The target was a bacterial antibiotic biosynthesis monooxygenase: MQALVVEFLIHAPHVSAFEAAIIDNARASREREPGCRQFDVCRDPAAPRRFFLYELYDDEPAVQAHLQSAHFLQMNALTAGWVEKKTVWRYVRVAPG

The starting binder was a nanobody, numbered here sequentially along its chain: EVQLVESGGGVVQPGGSLRLSCAASGFTFSDYSMSWVRQAPGKGPEWVSSILSRVGITLYADSVKGRFTISRDNSKNTLYLQMNSLRPEDTALYYCARDIHFQPPYMLGYSSQGTLVTVSS

In silico complex, binder last:
Amino acid sequence: MQALVVEFLIHAPHVSAFEAAIIDNARASREREPGCRQFDVCRDPAAPRRFFLYELYDDEPAVQAHLQSAHFLQMNALTAGWVEKKTVWRYVRVAPG
Amino acid sequence: EVQLVESGGGVVQPGGSLRLSCAASGFTFSDYSMSWVRQAPGKGPEWVSSILSRVGITLYADSVKGRFTISRDNSKNTLYLQMNSLRPEDTALYYCARDIHFQPPYMLGYSSQGTLVTVSS
């Protein structure tokens, strides 16, 4: 399985709107993508502007299906000006298998 | 199963007002962000407004800011668009849509036929 770990730092005025948009994207990913197995949206309680995402996909084609999906592209376009920094790490989840 | 039915369109003069409604069924309405998208004759679809789930934050295209107000009534599963100070360029077929539809391509496949707004003298 392919894991994407995403960290966002969001400009302060936009934190609530970003949270709503990213939750919508997470729900749509789980509802519409057969290859999306998990999509967690986490906030850092010590840094309210920071979000941590754990995303799990069956394989690389499933990751590409997510990145080309309408719900991802809409969320990404809407939130682009709200994001101060975005970092993405890719991993292979080795356990549980 | 997801169904969205738009209504409230009509013919009005410039400077007039209309209120559009969108009746929703087949999903838990209060859990979803909702959008209005319009399509003018001979043009591609254009995002108008969204209301975000859970927080009720409203977003508007620059062309409609200050004139249009998006709202929702979760007890009636209904989305609204109050359109004031209407202009000829607002003439379009208006669709409601579940989720954010900020930029093309739009997912309007579960939208019904839309509601036509014509602004002319």

All structures and binding effects were computed rather than measured.

The first design carried I100Y+H101Q+F102Y. The binder's Ile100 had rested on the target's Ala21 and Leu78, while His101 grazed Gln74. Phe102 had made a backbone hydrogen bond to Gln74 and lain against Ala77 and Leu78. The predicted verdict was destabilizing for binding, so the start remained the incumbent, the best design so far. No reliable pose emerged, but two added hydroxyls may have suited this nonpolar patch poorly.

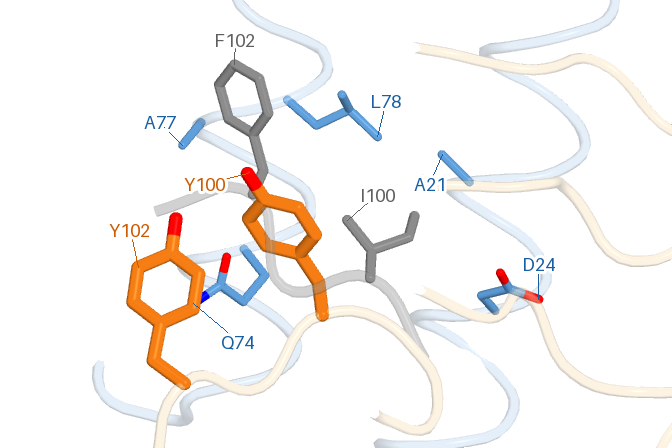
I100Y+F102Y is overlaid on the earlier pose, with old side chains gray, new ones orange, and target residues including Ala21, Gln74 and Leu78 blue. In every panel, a dashed line is a polar contact in that particular model; the discussion ignores those that don't recur across predictions.

Next came L52F+Q103N. Leu52 had touched the target's Ala17 and Ala20, while Gln103 met Ala77 and formed a backbone hydrogen bond to Gln74. The pair was expected to weaken the complex and was dropped. The binder could not be placed with confidence, leaving the responsible change unclear.

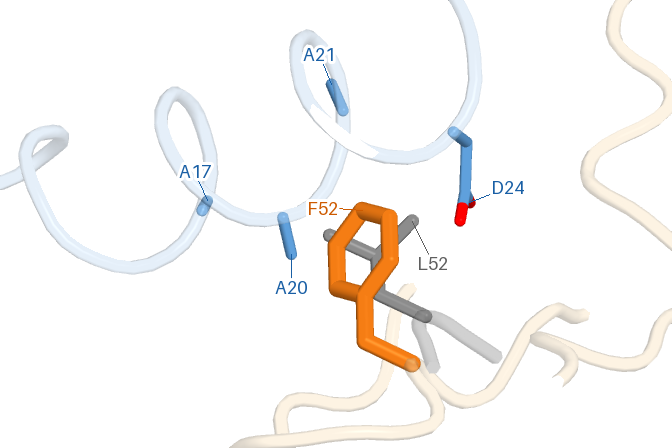
L52F is shown beside target Ala17, Ala20 and Ala21.

In L52F+V55L, the same replacement of Leu52 accompanied a change at Val55, which had only brushed the target's Ala20. Predicted binding improved, and this became the incumbent. Phe52 covered target Ala20, Ala21 and Leu78, while Leu55 skimmed Ser16. The binder's Arg54 gained a salt bridge to target Glu19 and contact with Ile23, although Ser53 lost its hydrogen bond to Asp24, and Ile100 its packing on Ala21 and Leu78. The ring's wider reach plausibly helped, but neither change was tested alone.

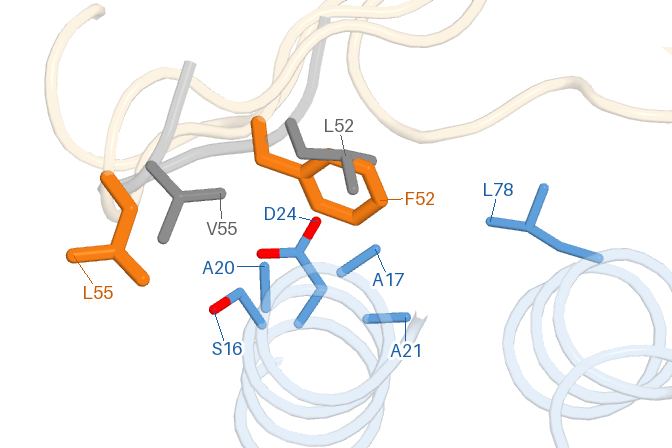
L52F+V55L is shown with target Ser16, Ala20, Ala21 and Leu78.

F52L+Q103N took that ring off the target's Ala20, Ala21 and Leu78, and shortened Gln103 beside Gln74 and Ala77. The computed effect was strongly destabilizing, and the incumbent stayed. No dependable structure resulted, but Q103N had now fared poorly with either residue at 52, which cast suspicion on the shorter amide.

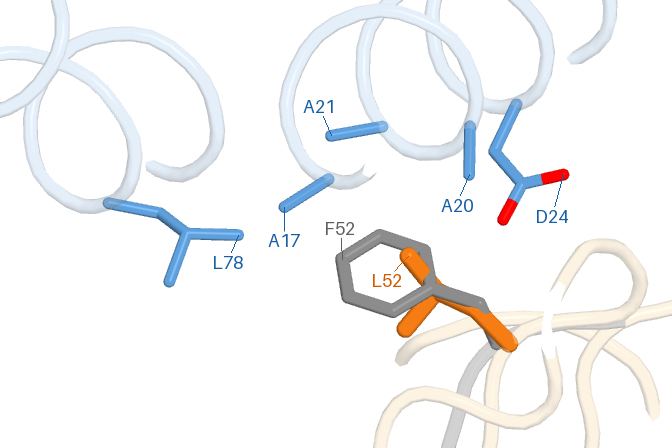
F52L is shown against target Ala20, Ala21 and Leu78.

R98Y+F102H replaced Arg98, which sat near the target's similarly charged Arg32, and Phe102, which lay on Ala77 and Leu78. These changes were expected to weaken the complex greatly and were set aside. The pose was uncertain; perhaps trading a hydrophobic ring for polar histidine outweighed any relief from charge repulsion.

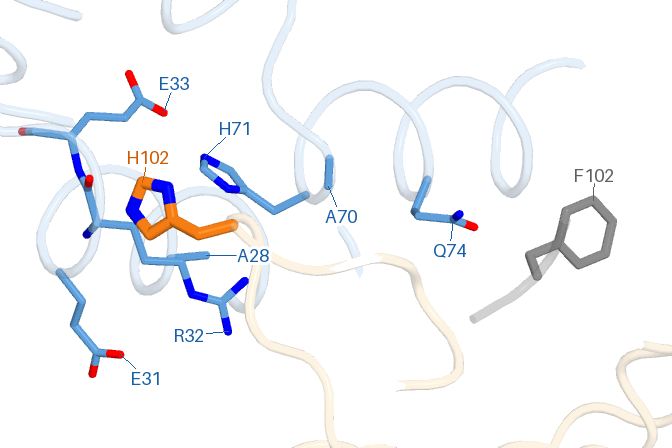
F102H is overlaid on the earlier pose, with target Arg32, His71 and Gln74.

F52W+I57Q+D99Y altered Phe52 on the target's Ala20, Ala21 and Leu78, Ile57 on its Ser16 and Ala17, and Asp99, the salt-bridge partner of its Arg32. Modelled binding worsened sharply, leaving the incumbent in place. With no trustworthy pose, crowding, added polarity and the missing charge were all possible causes.

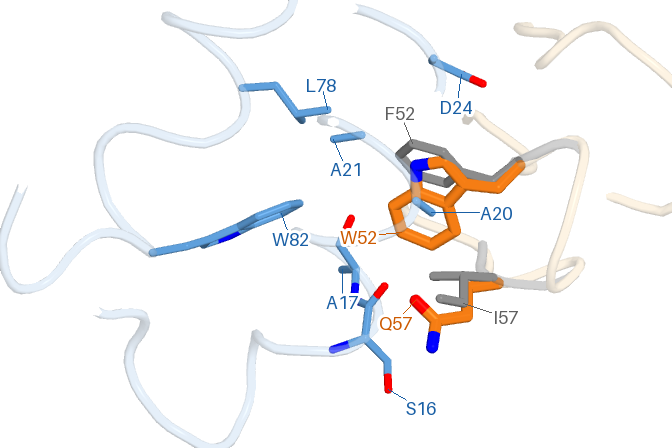
F52W+I57Q is overlaid on the earlier pose near target Ser16, Ala17 and Ala20.

L55A+L59V trimmed two leucines: Leu55 had hardly reached the target's Ser16, whereas Leu59 leaned on Leu78 and Trp82. The predicted verdict was stabilizing, and both changes were carried forward. Ala55 made no lasting contact, and Val59 kept both partners. Shedding unneeded bulk may have helped, though the contacts did not explain the gain.

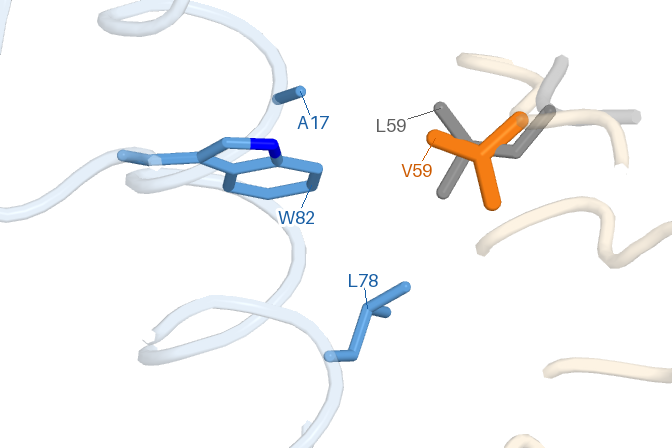
L59V is shown beside target Leu78 and Trp82.

F52L+V59L restored the starting leucines in place of Phe52, on the target's Ala20, Ala21 and Leu78, and Val59, on its Leu78 and Trp82. This was expected to weaken the complex and was not kept. Leu59 touched the same partners as valine, but Leu52 reached only Ala20, suggesting that thinner packing at 52 was the cost in this setting.

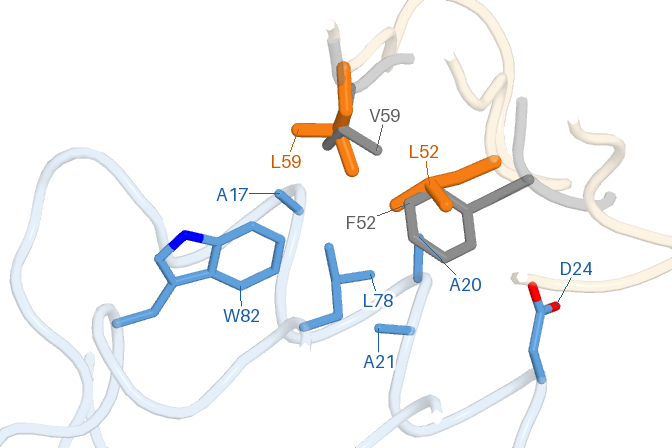
F52L+V59L is shown with target Ala20, Ala21, Leu78 and Trp82.

S33G+F52I+R98N changed Ser33, hydrogen-bonded to the target's Asp24, along with Phe52 on its alanine patch and Arg98 near its Arg32. Predicted binding fell steeply, and the incumbent stood. No clear binding mode emerged. Losing both the serine hydroxyl and the aromatic ring could have loosened the fit.

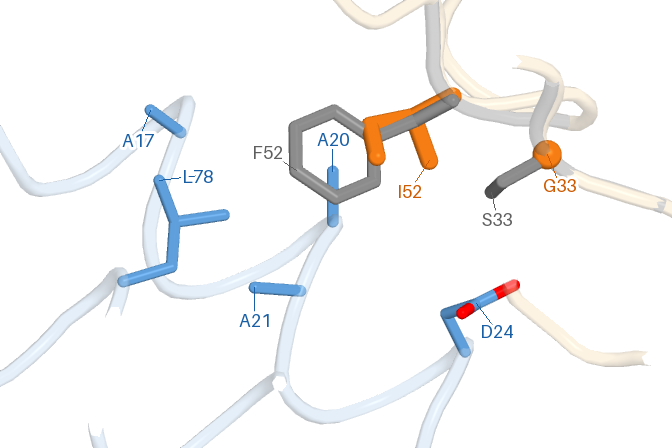
S33G+F52I is overlaid on the earlier pose near target Ala20, Ala21 and Asp24.

S53V+Q103L put hydrophobic side chains at Ser53, in marginal contact with the target's Asp24, and at Gln103, beside its Gln74 and Ala77. The pair was computed to be severely destabilizing and was discarded. The geometry was unresolved, but either site may have preferred a polar group near its polar neighbor.

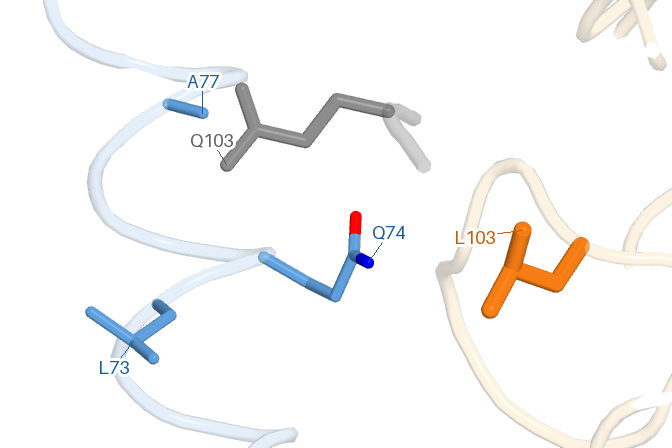
Q103L is overlaid on the earlier pose beside target Leu73, Gln74 and Ala77.

V59L+Q103N lengthened Val59, against the target's Leu78 and Trp82, and shortened Gln103, against its Ala77. The complex was expected to be much weaker, so neither change was retained. There was no reliable pose to inspect, and since both changes had appeared in earlier losing designs, either could have contributed.

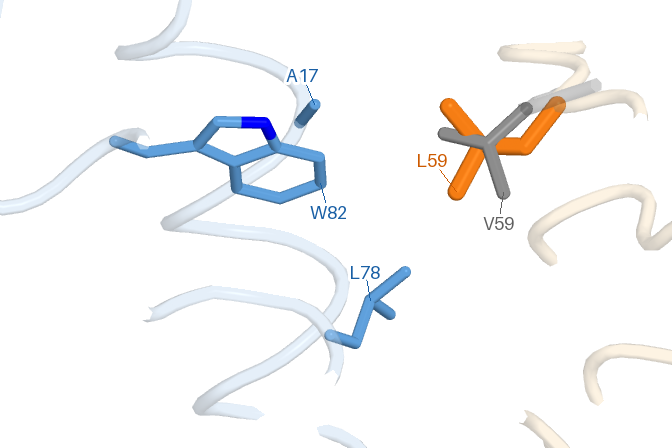
V59L is shown with target Ala17, Leu78 and Trp82.

R98T+D99F removed two charges facing the target's Arg32: the like charge of Arg98 and the salt-bridging charge of Asp99. Modelled binding became far worse, and the incumbent remained. Although the binder's placement was doubtful, both designs lacking Asp99 had fared badly, consistent with a valuable salt bridge.

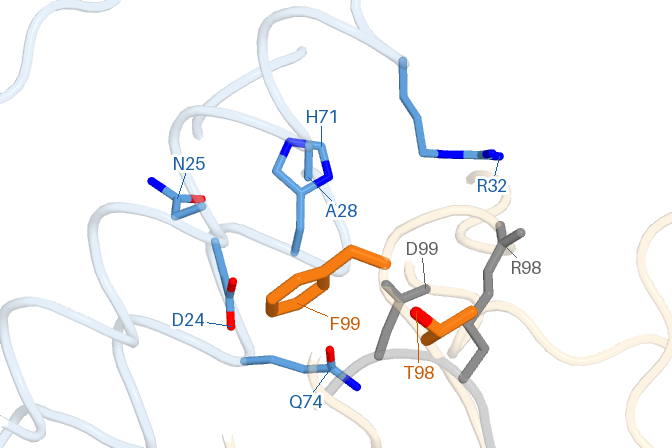
R98T+D99F is shown with target Asp24, Ala28 and Arg32.

F52M+V59Y exchanged Phe52, on the target's Ala20, Ala21 and Leu78, for a flexible chain, and Val59, on its Leu78 and Trp82, for a large ring. The prediction was heavily destabilizing, and the design was dropped. No convincing pose appeared; tyrosine may have been too bulky, or methionine a poorer fit.

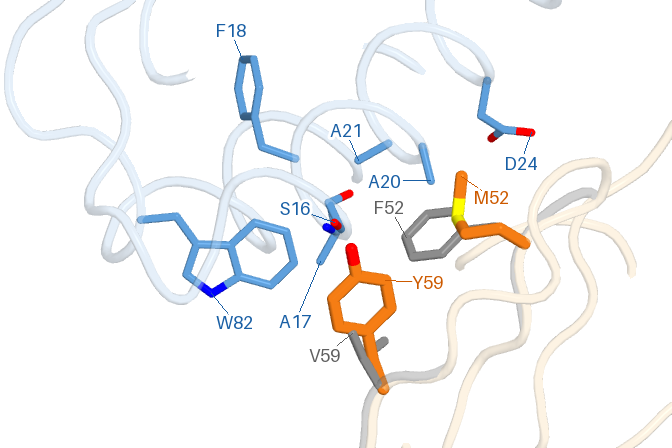
F52M+V59Y is overlaid on the earlier pose near target Ala17, Ala20 and Trp82.

I100L+Q103N made two conservative changes. Ile100 by now lay against the target's Gln74 and Leu78, and Gln103 still met Gln74 and Ala77. The pair was expected to weaken the complex substantially, so the incumbent stayed. No settled structure explained this, though altered branching may have compounded any cost of the shorter amide.

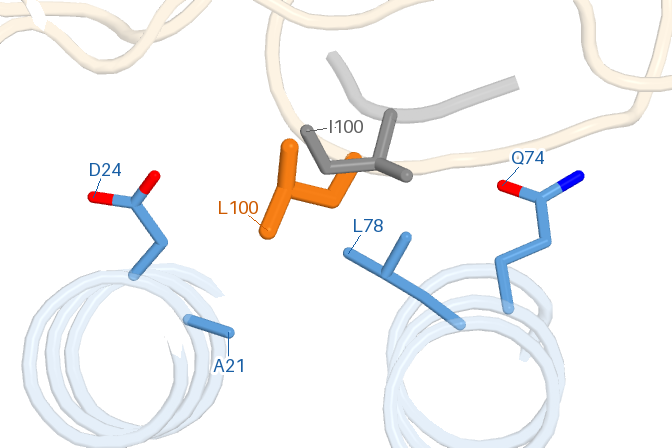
I100L is shown beside target Ala21, Gln74 and Leu78.

F52L+R54A+A55Y reworked one loop. Phe52 had covered the target's Ala20, Ala21 and Leu78, Arg54 had formed a salt bridge with Glu19 and touched Ile23, and Ala55 had lacked a steady partner. Predicted binding improved, making this the incumbent. Leu52 retained target Ala20 and Ala21, and Ala54 met Ala20 and Ile23. Tyr55 hydrogen-bonded to Glu19 and lay across Glu19, Ala20 and Ile23. Its contacts probably helped offset the lost salt bridge and a new like-charge approach between binder Asp99 and target Asp24, although no design isolated the tyrosine.

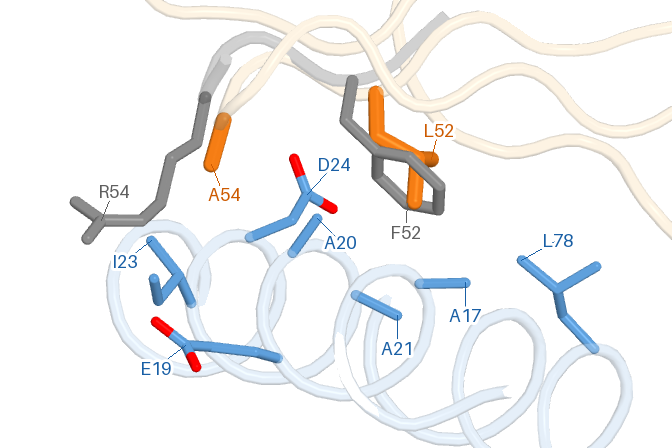
F52L+R54A is shown with target Glu19, Ala20, Ala21 and Ile23.

Y55G+Q103N stripped Tyr55 from the target's Glu19, Ala20 and Ile23, and shortened Gln103 beside its Ala77. The computed verdict was strongly destabilizing, and neither change was kept. The pose was indeterminate. Losing the tyrosine's contacts was a plausible cause, but every other design containing Q103N had also lost.

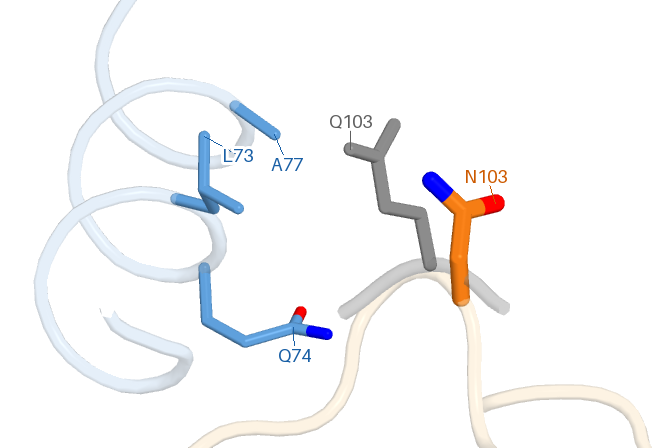
Q103N is overlaid on the earlier pose near target Leu73, Gln74 and Ala77.

The best design overall differed from the start by R54A+V55Y+L59V and was predicted to bind far better, with moderate confidence in its modelled interface: EVQLVESGGGVVQPGGSLRLSCAASGFTFSDYSMSWVRQAPGKGPEWVSSILSAYGITVYADSVKGRFTISRDNSKNTLYLQMNSLRPEDTALYYCARDIHFQPPYMLGYSSQGTLVTVSS

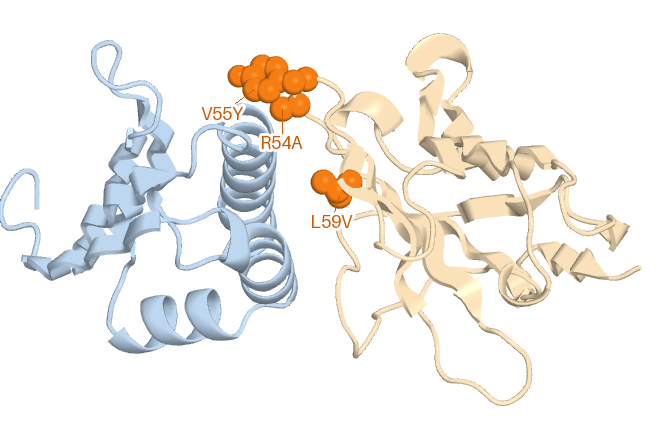
The whole final complex is shown with the target pale blue, the binder pale orange, and side chains differing from the start as orange spheres.

The predictions favored a binder that covered the target's alanine-rich helical surface with well-fitted hydrophobic side chains. Leu52, Ala54 and Ile57 clustered around target Ala20, compact Val59 met Trp82, and Ile100 and Phe102 lay on Leu78. The choice at 52 appeared to depend on its neighbors: phenylalanine featured in an earlier gain, while leucine served alongside Ala54 and Tyr55.

Around that packing, the predictions favored matched polar groups. Tyr55 offered a ring and a hydrogen bond to target Glu19, Tyr32 and Ser33 hydrogen-bonded to target Glu31 and Asp24, and acidic Asp99 paired with target Arg32. Backbone hydrogen bonds joined Asp31 to target Arg27, and Phe102 and Gln103 to target Gln74.

They disfavored designs that removed the acid at 99, replaced Gln103, made 57, 100 or 102 more polar, or put a large ring at 59. Because those changes always came with others, the warnings applied most firmly to the combinations tried.